Biochemist: Which surface does this nanobody cover on its target, a bacterial DUF1330 domain-containing protein?

The target is: MIKPAYWMARSQVINPAEYSEYVKRAGPASRDYGAEILSRGGRFEILEGTLQFQRFVLVKYPSFDAAMDFYHSQAYREAAAFRLSGAGINELVIVEGEDSG

The starting nanobody is: EVKLVESGGGLVQPGGSLRLSCAASGFTFSDYFMGWYRQTPGKQRDLVADISTSGNPVYGDSVKGRFTISRDNTKNTVYLQMNSLKPEDTAVYYCARWDLSWGFADFYWGQGTQVTVSS

Predicted starting complex, target first:
Amino acid sequence: MIKPAYWMARSQVINPAEYSEYVKRAGPASRDYGAEILSRGGRFEILEGTLQFQRFVLVKYPSFDAAMDFYHSQAYREAAAFRLSGAGINELVIVEGEDSG
Amino acid sequence: EVKLVESGGGLVQPGGSLRLSCAASGFTFSDYFMGWYRQTPGKQRDLVADISTSGNPVYGDSVKGRFTISRDNTKNTVYLQMNSLKPEDTAVYYCARWDLSWGFADFYWGQGTQVTVSS
Repeated sequence: MIKPAYWMARSQVINPAEYSEYVKRAGPASRDYGAEILSRGGRFEILEGTLQFQRFVLVKYPSFDAAMDFYHSQAYREAAAFRLSGAGINELVIVEGEDSG
Repeated sequence: EVKLVESGGGLVQPGGSLRLSCAASGFTFSDYFMGWYRQTPGKQRDLVADISTSGNPVYGDSVKGRFTISRDNTKNTVYLQMNSLKPEDTAVYYCARWDLSWGFADFYWGQGTQVTVSS
């Protein structure tokens, strides 16, 4: 039985033009891997902790392998180049869900 | 129509202070993060400060400890208090509201206000 997985990111946006190129490309490319967008950098509140971020993203994938395959895909690496040029600081994790499909 | 109007820029000596204001209209101000970005000639706009709906700030590394962002939701206004100004702070400062979703990105910008730090 395949458990879903969750792509969880938090970001500090440094260069908005370059970061925009990242998200515009990464989002559509993720659909080929079954991505379901649960939160698209919407409203959030940091209730505890000392880290400061401007944006949170939550994306559900049909499996852990699907999320990992997207992360390692050429499409994602090309999109991420816009972010890795210094346009933003991301903390990104993929976690396996306990929920049933 | 989203509208952002900056004011408060000017010429100031190194070590001086300025306070920028951004008057917002055309949207429910209290529901959105607001930010300040700056641009020098030949470069793209970079983060100065951003503030959450509940007032939690984020700062660019070069301005931490010197600049303070704040908001007044009753006046639909976001502020940037700039202290200990340096020549490298010289730039056009833009007020911003942004929607940055997975696969979608919009930025709404003001016209900008010039800050010049020079002896």

Structural biologist: It covers a helix and the neighboring strands and loops, using its three CDR loops and part of its framework. All structures and binding effects here are computed predictions, not measurements. Numbering is sequential along each chain, not an antibody scheme. Each mutant is built on, and compared with, the best design so far, the template.

Biochemist: What does D50L+S101T do?

Structural biologist: Predicted affinity decreases sharply. In the template, CDR2's Asp50 rests against target Gln54, and CDR3's Ser101 hydrogen-bonds to the backbone of target Arg40. Leucine may suit the polar glutamine poorly, but the mutant has no reliable pose to confirm that.

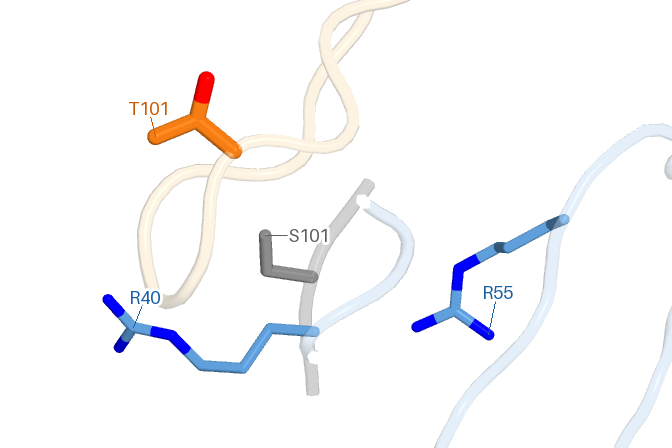
S101T, overlaid on the template's pose near target Arg40 and Arg55, with the old side chain gray, the new one orange and target residues blue. Only one of the repeated predictions is pictured each time, with dashes for its possible hydrogen bonds; the description keeps to bonds found in a majority of the models.

Biochemist: And S54R+S101D?

Structural biologist: Predicted binding is about the same, so the template stays. In CDR2, Arg54 replaces serine's hydrogen bond to target Glu45 with a salt bridge, and binder Asp101 forms another with target Arg40. Repulsion between the new arginine and target Arg43 may offset them.

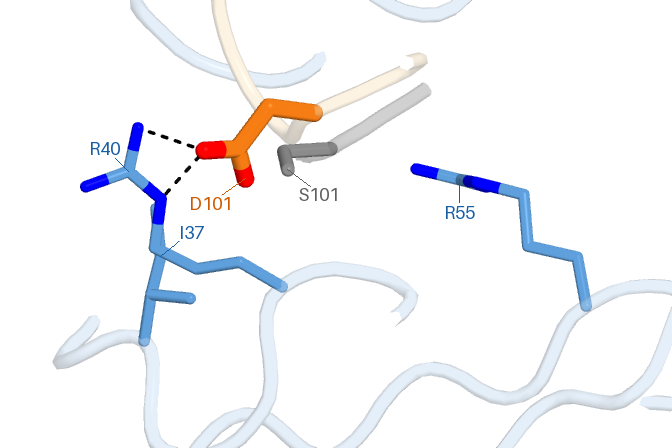
S101D beside target Ile37, Arg40 and Arg55.

Biochemist: What about two glutamates in CDR3, L100E+S101E?

Structural biologist: That mutant is predicted to bind worse. Binder Leu100 normally lies against target Tyr19 and Arg55, its backbone hydrogen-bonding to the arginine. Adjacent charges may be costly to bury there, though the new contacts are uncertain.

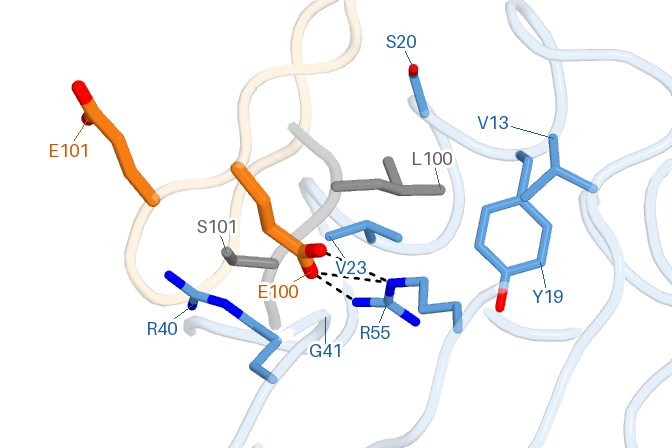
L100E+S101E near target Tyr19, Arg40 and Arg55.

Biochemist: How does W98Y+A105W fare?

Structural biologist: It gives a large predicted loss. In CDR3, Trp98 contacts target Gln54, while Ala105 sits against Ser20 and Lys24 of the target helix. Tryptophan may crowd that helix, or tyrosine may cover the glutamine less well; no dependable pose emerges.

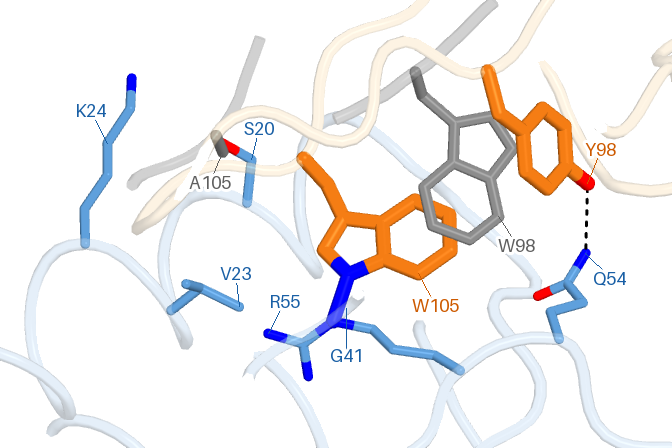
W98Y+A105W with target Ser20, Lys24 and Gln54.

Biochemist: What happens with S54N+S101W?

Structural biologist: The modelled interaction gets weaker. The template's two serines hydrogen-bond to target Glu45 and the Arg40 backbone. Larger side chains could disturb these short links, but the mutant cannot be placed confidently.

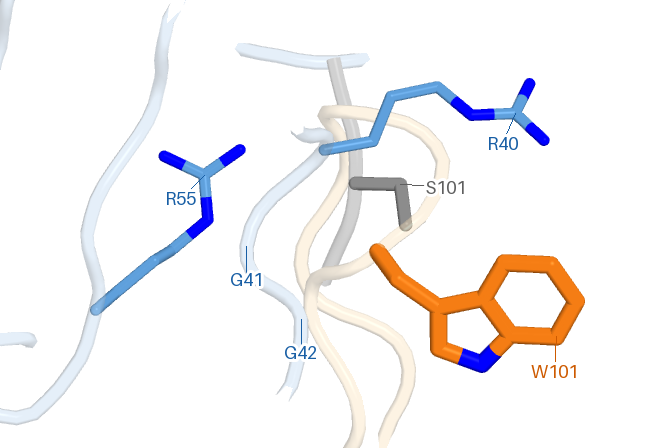
S101W, overlaid on the template's pose near target Arg40, Gly41 and Arg55.

Biochemist: And smaller side chains, W98F+S101G?

Structural biologist: They are expected to hurt badly. Phenylalanine offers target Gln54 less surface than tryptophan, and glycine may loosen CDR3 beside target Arg40. Without a trustworthy pose, both remain inferences.

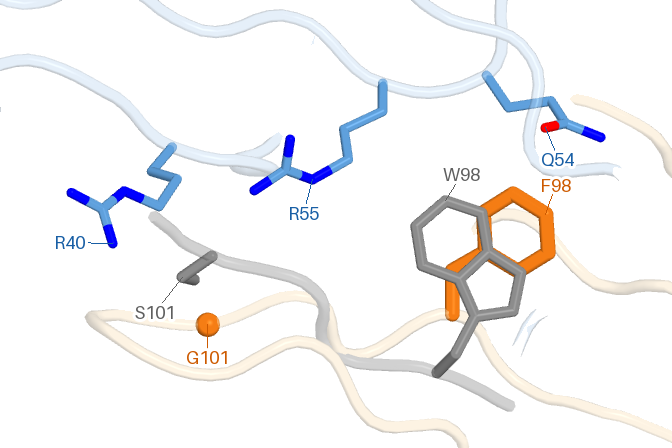
W98F+S101G near target Arg40, Gln54 and Arg55.

Biochemist: What does L100N+G103E give?

Structural biologist: Predicted affinity holds level, and the template stays. Binder Asn100 hydrogen-bonds to target Arg55 and the Gly41 backbone, and binder Trp102 gains a backbone bond to target Arg40. However, Glu103 loses glycine's backbone bond to target Val23, Ser101 releases target Arg40, and Trp102 leaves target Trp7. The exchanges seem to cancel.

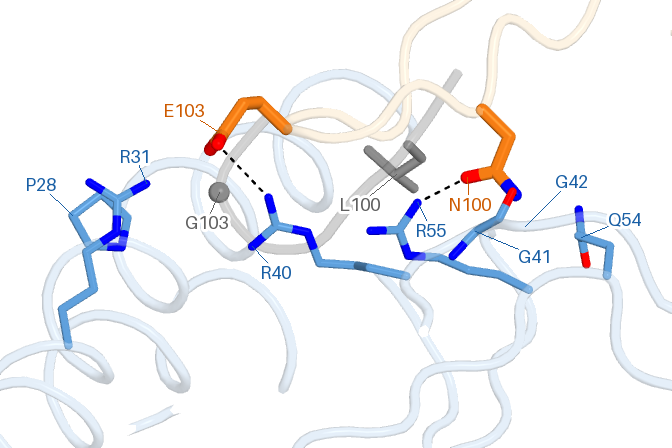
L100N+G103E with target Arg40, Gly41 and Arg55.

Biochemist: How about L100F+A105Y?

Structural biologist: Predicted affinity decreases. Rings replace the leucine beside target Tyr19 and the alanine beside target Ser20. Crowding is plausible, but the binding geometry is unresolved and neither change can be singled out.

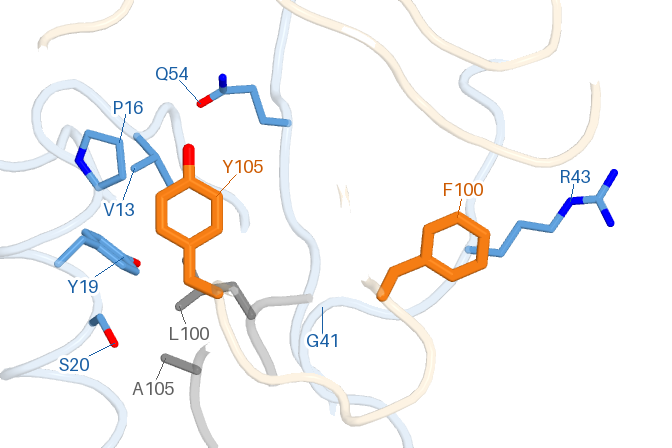
L100F+A105Y near target Tyr19, Ser20 and Gly41.

Biochemist: And P57S+F107D?

Structural biologist: The modelled interaction gets much weaker. CDR2's Pro57 has no steady target contact, whereas CDR3's Phe107 lies against target Pro16. Aspartate would be a poor substitute in that nonpolar pairing of rings, although its placement is unclear.

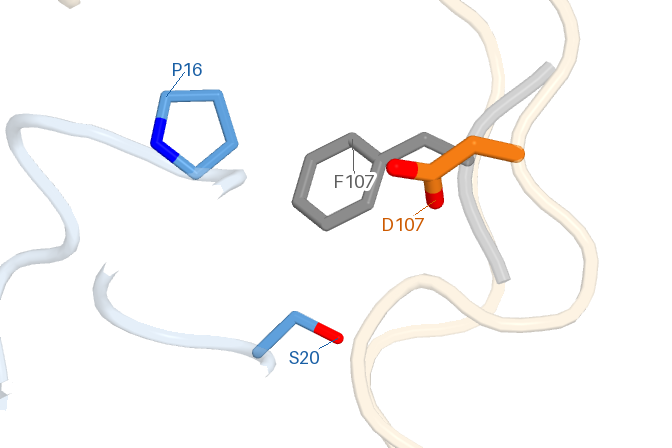
F107D beside target Pro16 and Ser20.

Biochemist: What about the combination P57S+A105W?

Structural biologist: It brings a large predicted loss, with no settled pose. Every aromatic so far at binder position 105, facing target Ser20 and Lys24, accompanies a loss. Still, removing the proline could also unsettle CDR2.

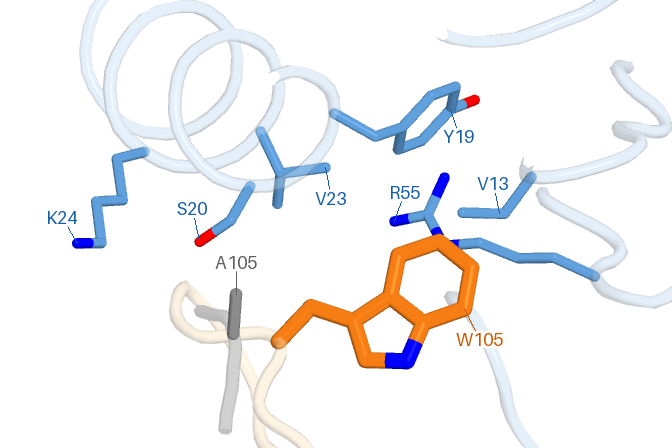
A105W near target Tyr19, Ser20 and Lys24.

Biochemist: Within CDR2, what does N56Y+Y59L do?

Structural biologist: It is predicted to bind far worse. Binder Asn56 only grazes target Ile46, and binder Tyr59 hardly reaches target Gln12. Those light contacts don't explain the result, and the mutant's own are uncertain.

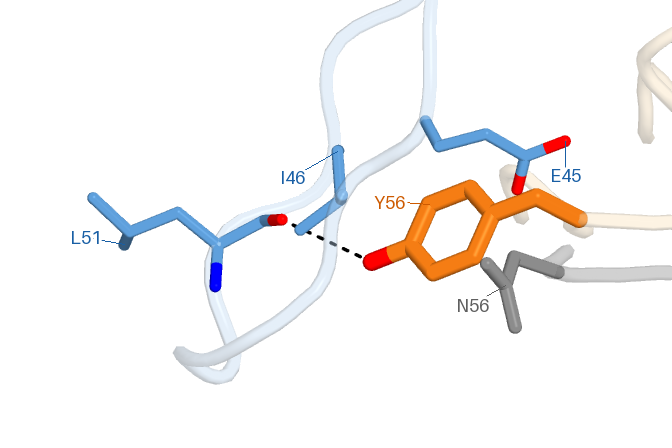
N56Y with target Glu45, Ile46 and Leu51.

Biochemist: And V58N+Y59H?

Structural biologist: Predicted affinity falls steeply. Binder Val58 nestles against target Gln12 and Gln52, and polar asparagine may fill that space less well. The neighboring histidine could contribute too; there is no reliable structure to consult.

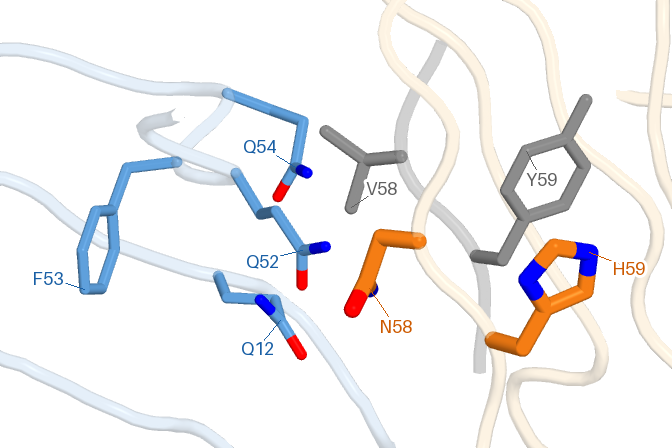
V58N+Y59H near target Gln12, Gln52, Phe53 and Gln54.

Biochemist: How does G103Y+F107Y turn out?

Structural biologist: It is expected to hurt greatly. Binder Gly103 shares a backbone hydrogen bond with target Val23, a close approach that a bulky ring might prevent. The other tyrosine adds a hydroxyl to the ring covering target Pro16. Neither can be positioned with confidence.

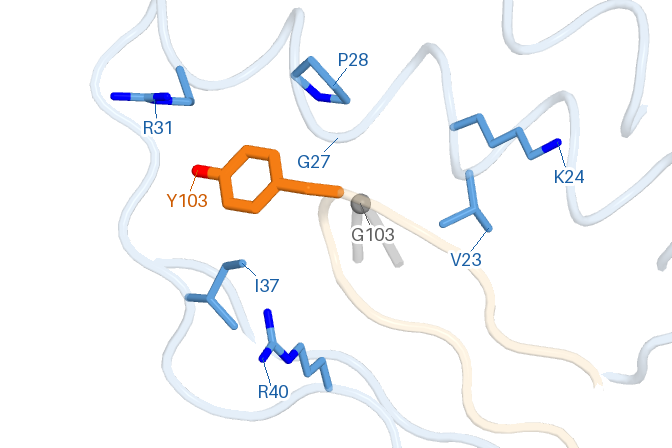
G103Y beside target Val23, Lys24 and Arg40.

Biochemist: What about G103D+A105L?

Structural biologist: Predicted affinity increases, and this mutant becomes the template. Binder Asp103 trades the backbone bond with target Val23 for a salt bridge to target Arg40. Leu105 reaches target Val13, Tyr19 and Ser20, its backbone hydrogen-bonding to the serine. Leucine may fit this partly nonpolar patch where aromatics are too bulky, though the changes share the credit. Binder Tyr37 and Trp102 also gain hydrogen bonds to target Gln54 and Arg40, respectively, while Leu100 and Ser101 lose theirs to target Arg55 and Arg40.

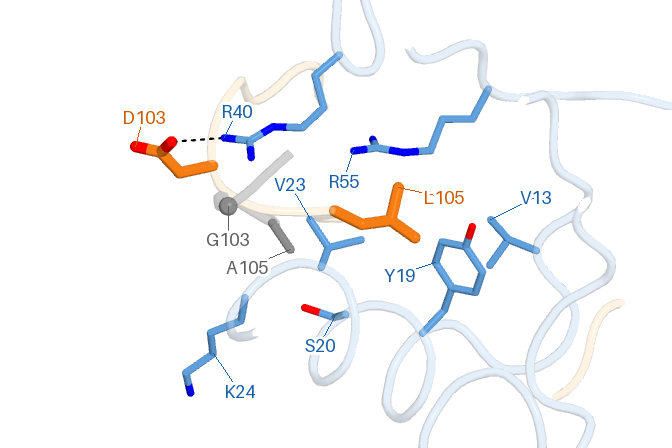
G103D+A105L with target Val13, Tyr19, Ser20 and Arg40.

Biochemist: On that template, what does D50L+Y59L do?

Structural biologist: The predicted loss is large. Binder Asp50 now hydrogen-bonds to target Gln54, which leucine's side chain cannot do, while Tyr59 merely brushes target Gln12 and Gln52. Both D50L mutants lack a convincing pose, suggesting that the aspartate matters, though it never changes alone.

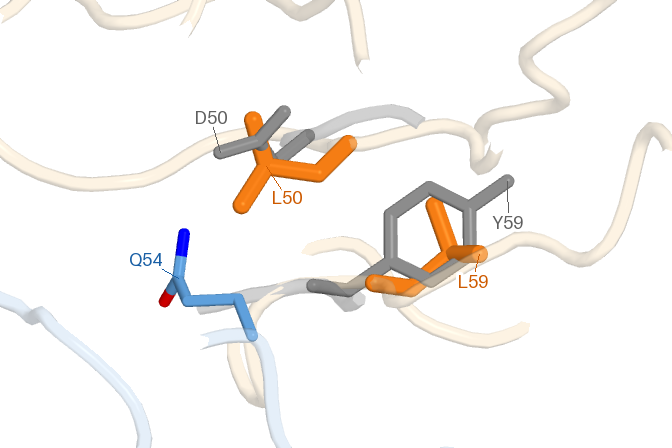
D50L+Y59L with target Gln54.

Biochemist: And Y59N+L100Y?

Structural biologist: Modelled binding is essentially unchanged, so neither is kept. Binder Asn59 skims target Gln12 and Gln52 as tyrosine does, and position 100 swaps a faint contact with target Gly41 for one with Arg40. Binder Leu105 shifts from target Val13 to Val23.

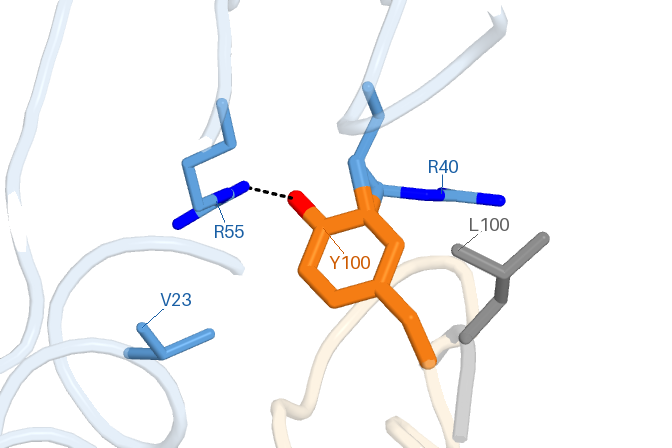
L100Y near target Val23, Arg40 and Arg55, with the template overlaid on the mutant's pose.

Biochemist: What happens with F33M+L100F?

Structural biologist: It is predicted to bind far better and becomes the template. In CDR1, Phe33 contacts target Phe44, whereas flexible Met33 reaches both Phe44 and Gln54. Binder Ser52 also settles against Phe44, although Tyr37 loses its bond to target Gln54 and Trp98 leaves target Arg55. Phe100, like leucine, scarcely meets target Gly41. The contacts point toward methionine, but no mutant isolates it.

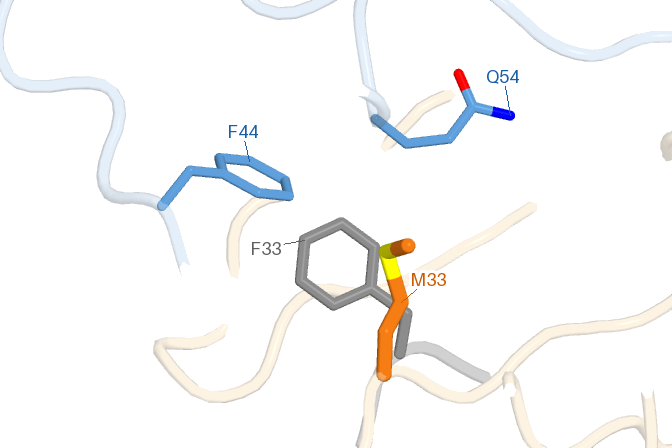
F33M beside target Phe44 and Gln54.

Biochemist: How about V58N+F104S?

Structural biologist: The modelled interaction gets far weaker. Binder Val58 touches target Gln12, Gln52, Phe53 and Gln54; asparagine gains a hydrogen bond to Gln12 but abandons Phe53 and Gln54. The backbone bond from binder Tyr59 moves from target Gln52 to Gln12. In CDR3, Phe104 lightly touches target Val23 and Arg40, and serine only Val23. Lost packing would fit both V58N mutants, though removing the ring might also reshape CDR3.

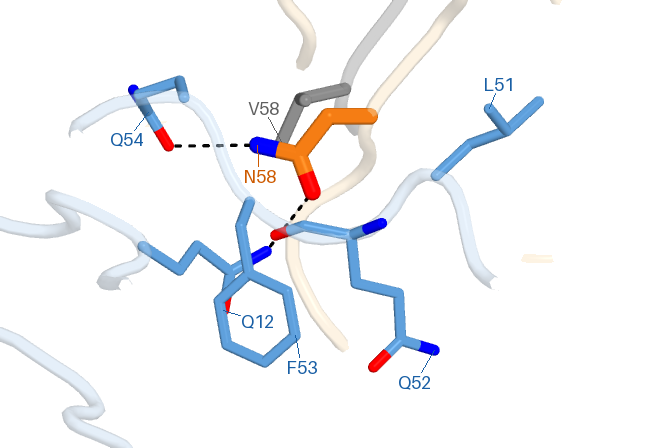
V58N with target Gln12, Gln52, Phe53 and Gln54.

Biochemist: Which design comes out best?

Structural biologist: The one carrying F33M+L100F+G103D+A105L. It is predicted to bind far better than the start, with moderate confidence in its interface.

Its sequence is: EVKLVESGGGLVQPGGSLRLSCAASGFTFSDYMMGWYRQTPGKQRDLVADISTSGNPVYGDSVKGRFTISRDNTKNTVYLQMNSLKPEDTAVYYCARWDFSWDFLDFYWGQGTQVTVSS

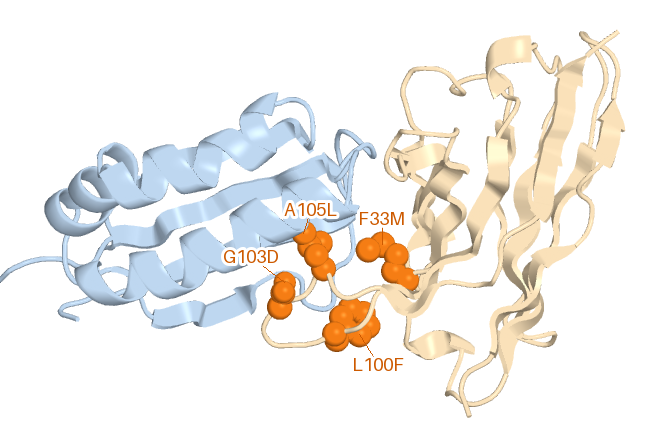
The final complex, with the target pale blue, the binder pale orange and the side chains of F33M+L100F+G103D+A105L as orange spheres.

Biochemist: So what does this target want from a binder?

Structural biologist: The predictions favor medium-sized nonpolar side chains: Met33 against target Phe44 and Gln54, Val58 against target Gln12 and Gln52 through Gln54, and Leu105 against target Val13, Tyr19 and Ser20. They favor keeping the aromatics, with Tyr37 and Phe107 on target Pro16, Trp98 on target Val13 and Gln54, and Trp102 on target Ile37.

Polar partners complete the modelled interface: binder Asp50 bonds to target Gln54, Ser54 to target Glu45, and framework Gln44 to target Asn15, while framework Leu47 pairs backbones with target Ile14. Asp103 arrives with a salt bridge to target Arg40, but that is not among the final contacts. Binder position 100 tolerates several side chains.

The predictions argue against aromatics at binder position 105, leucine at 50, asparagine at 58 and smaller rings at 98, and extra salt bridges do not guarantee a gain. Because the changes all come in pairs, each single-position preference remains an inference.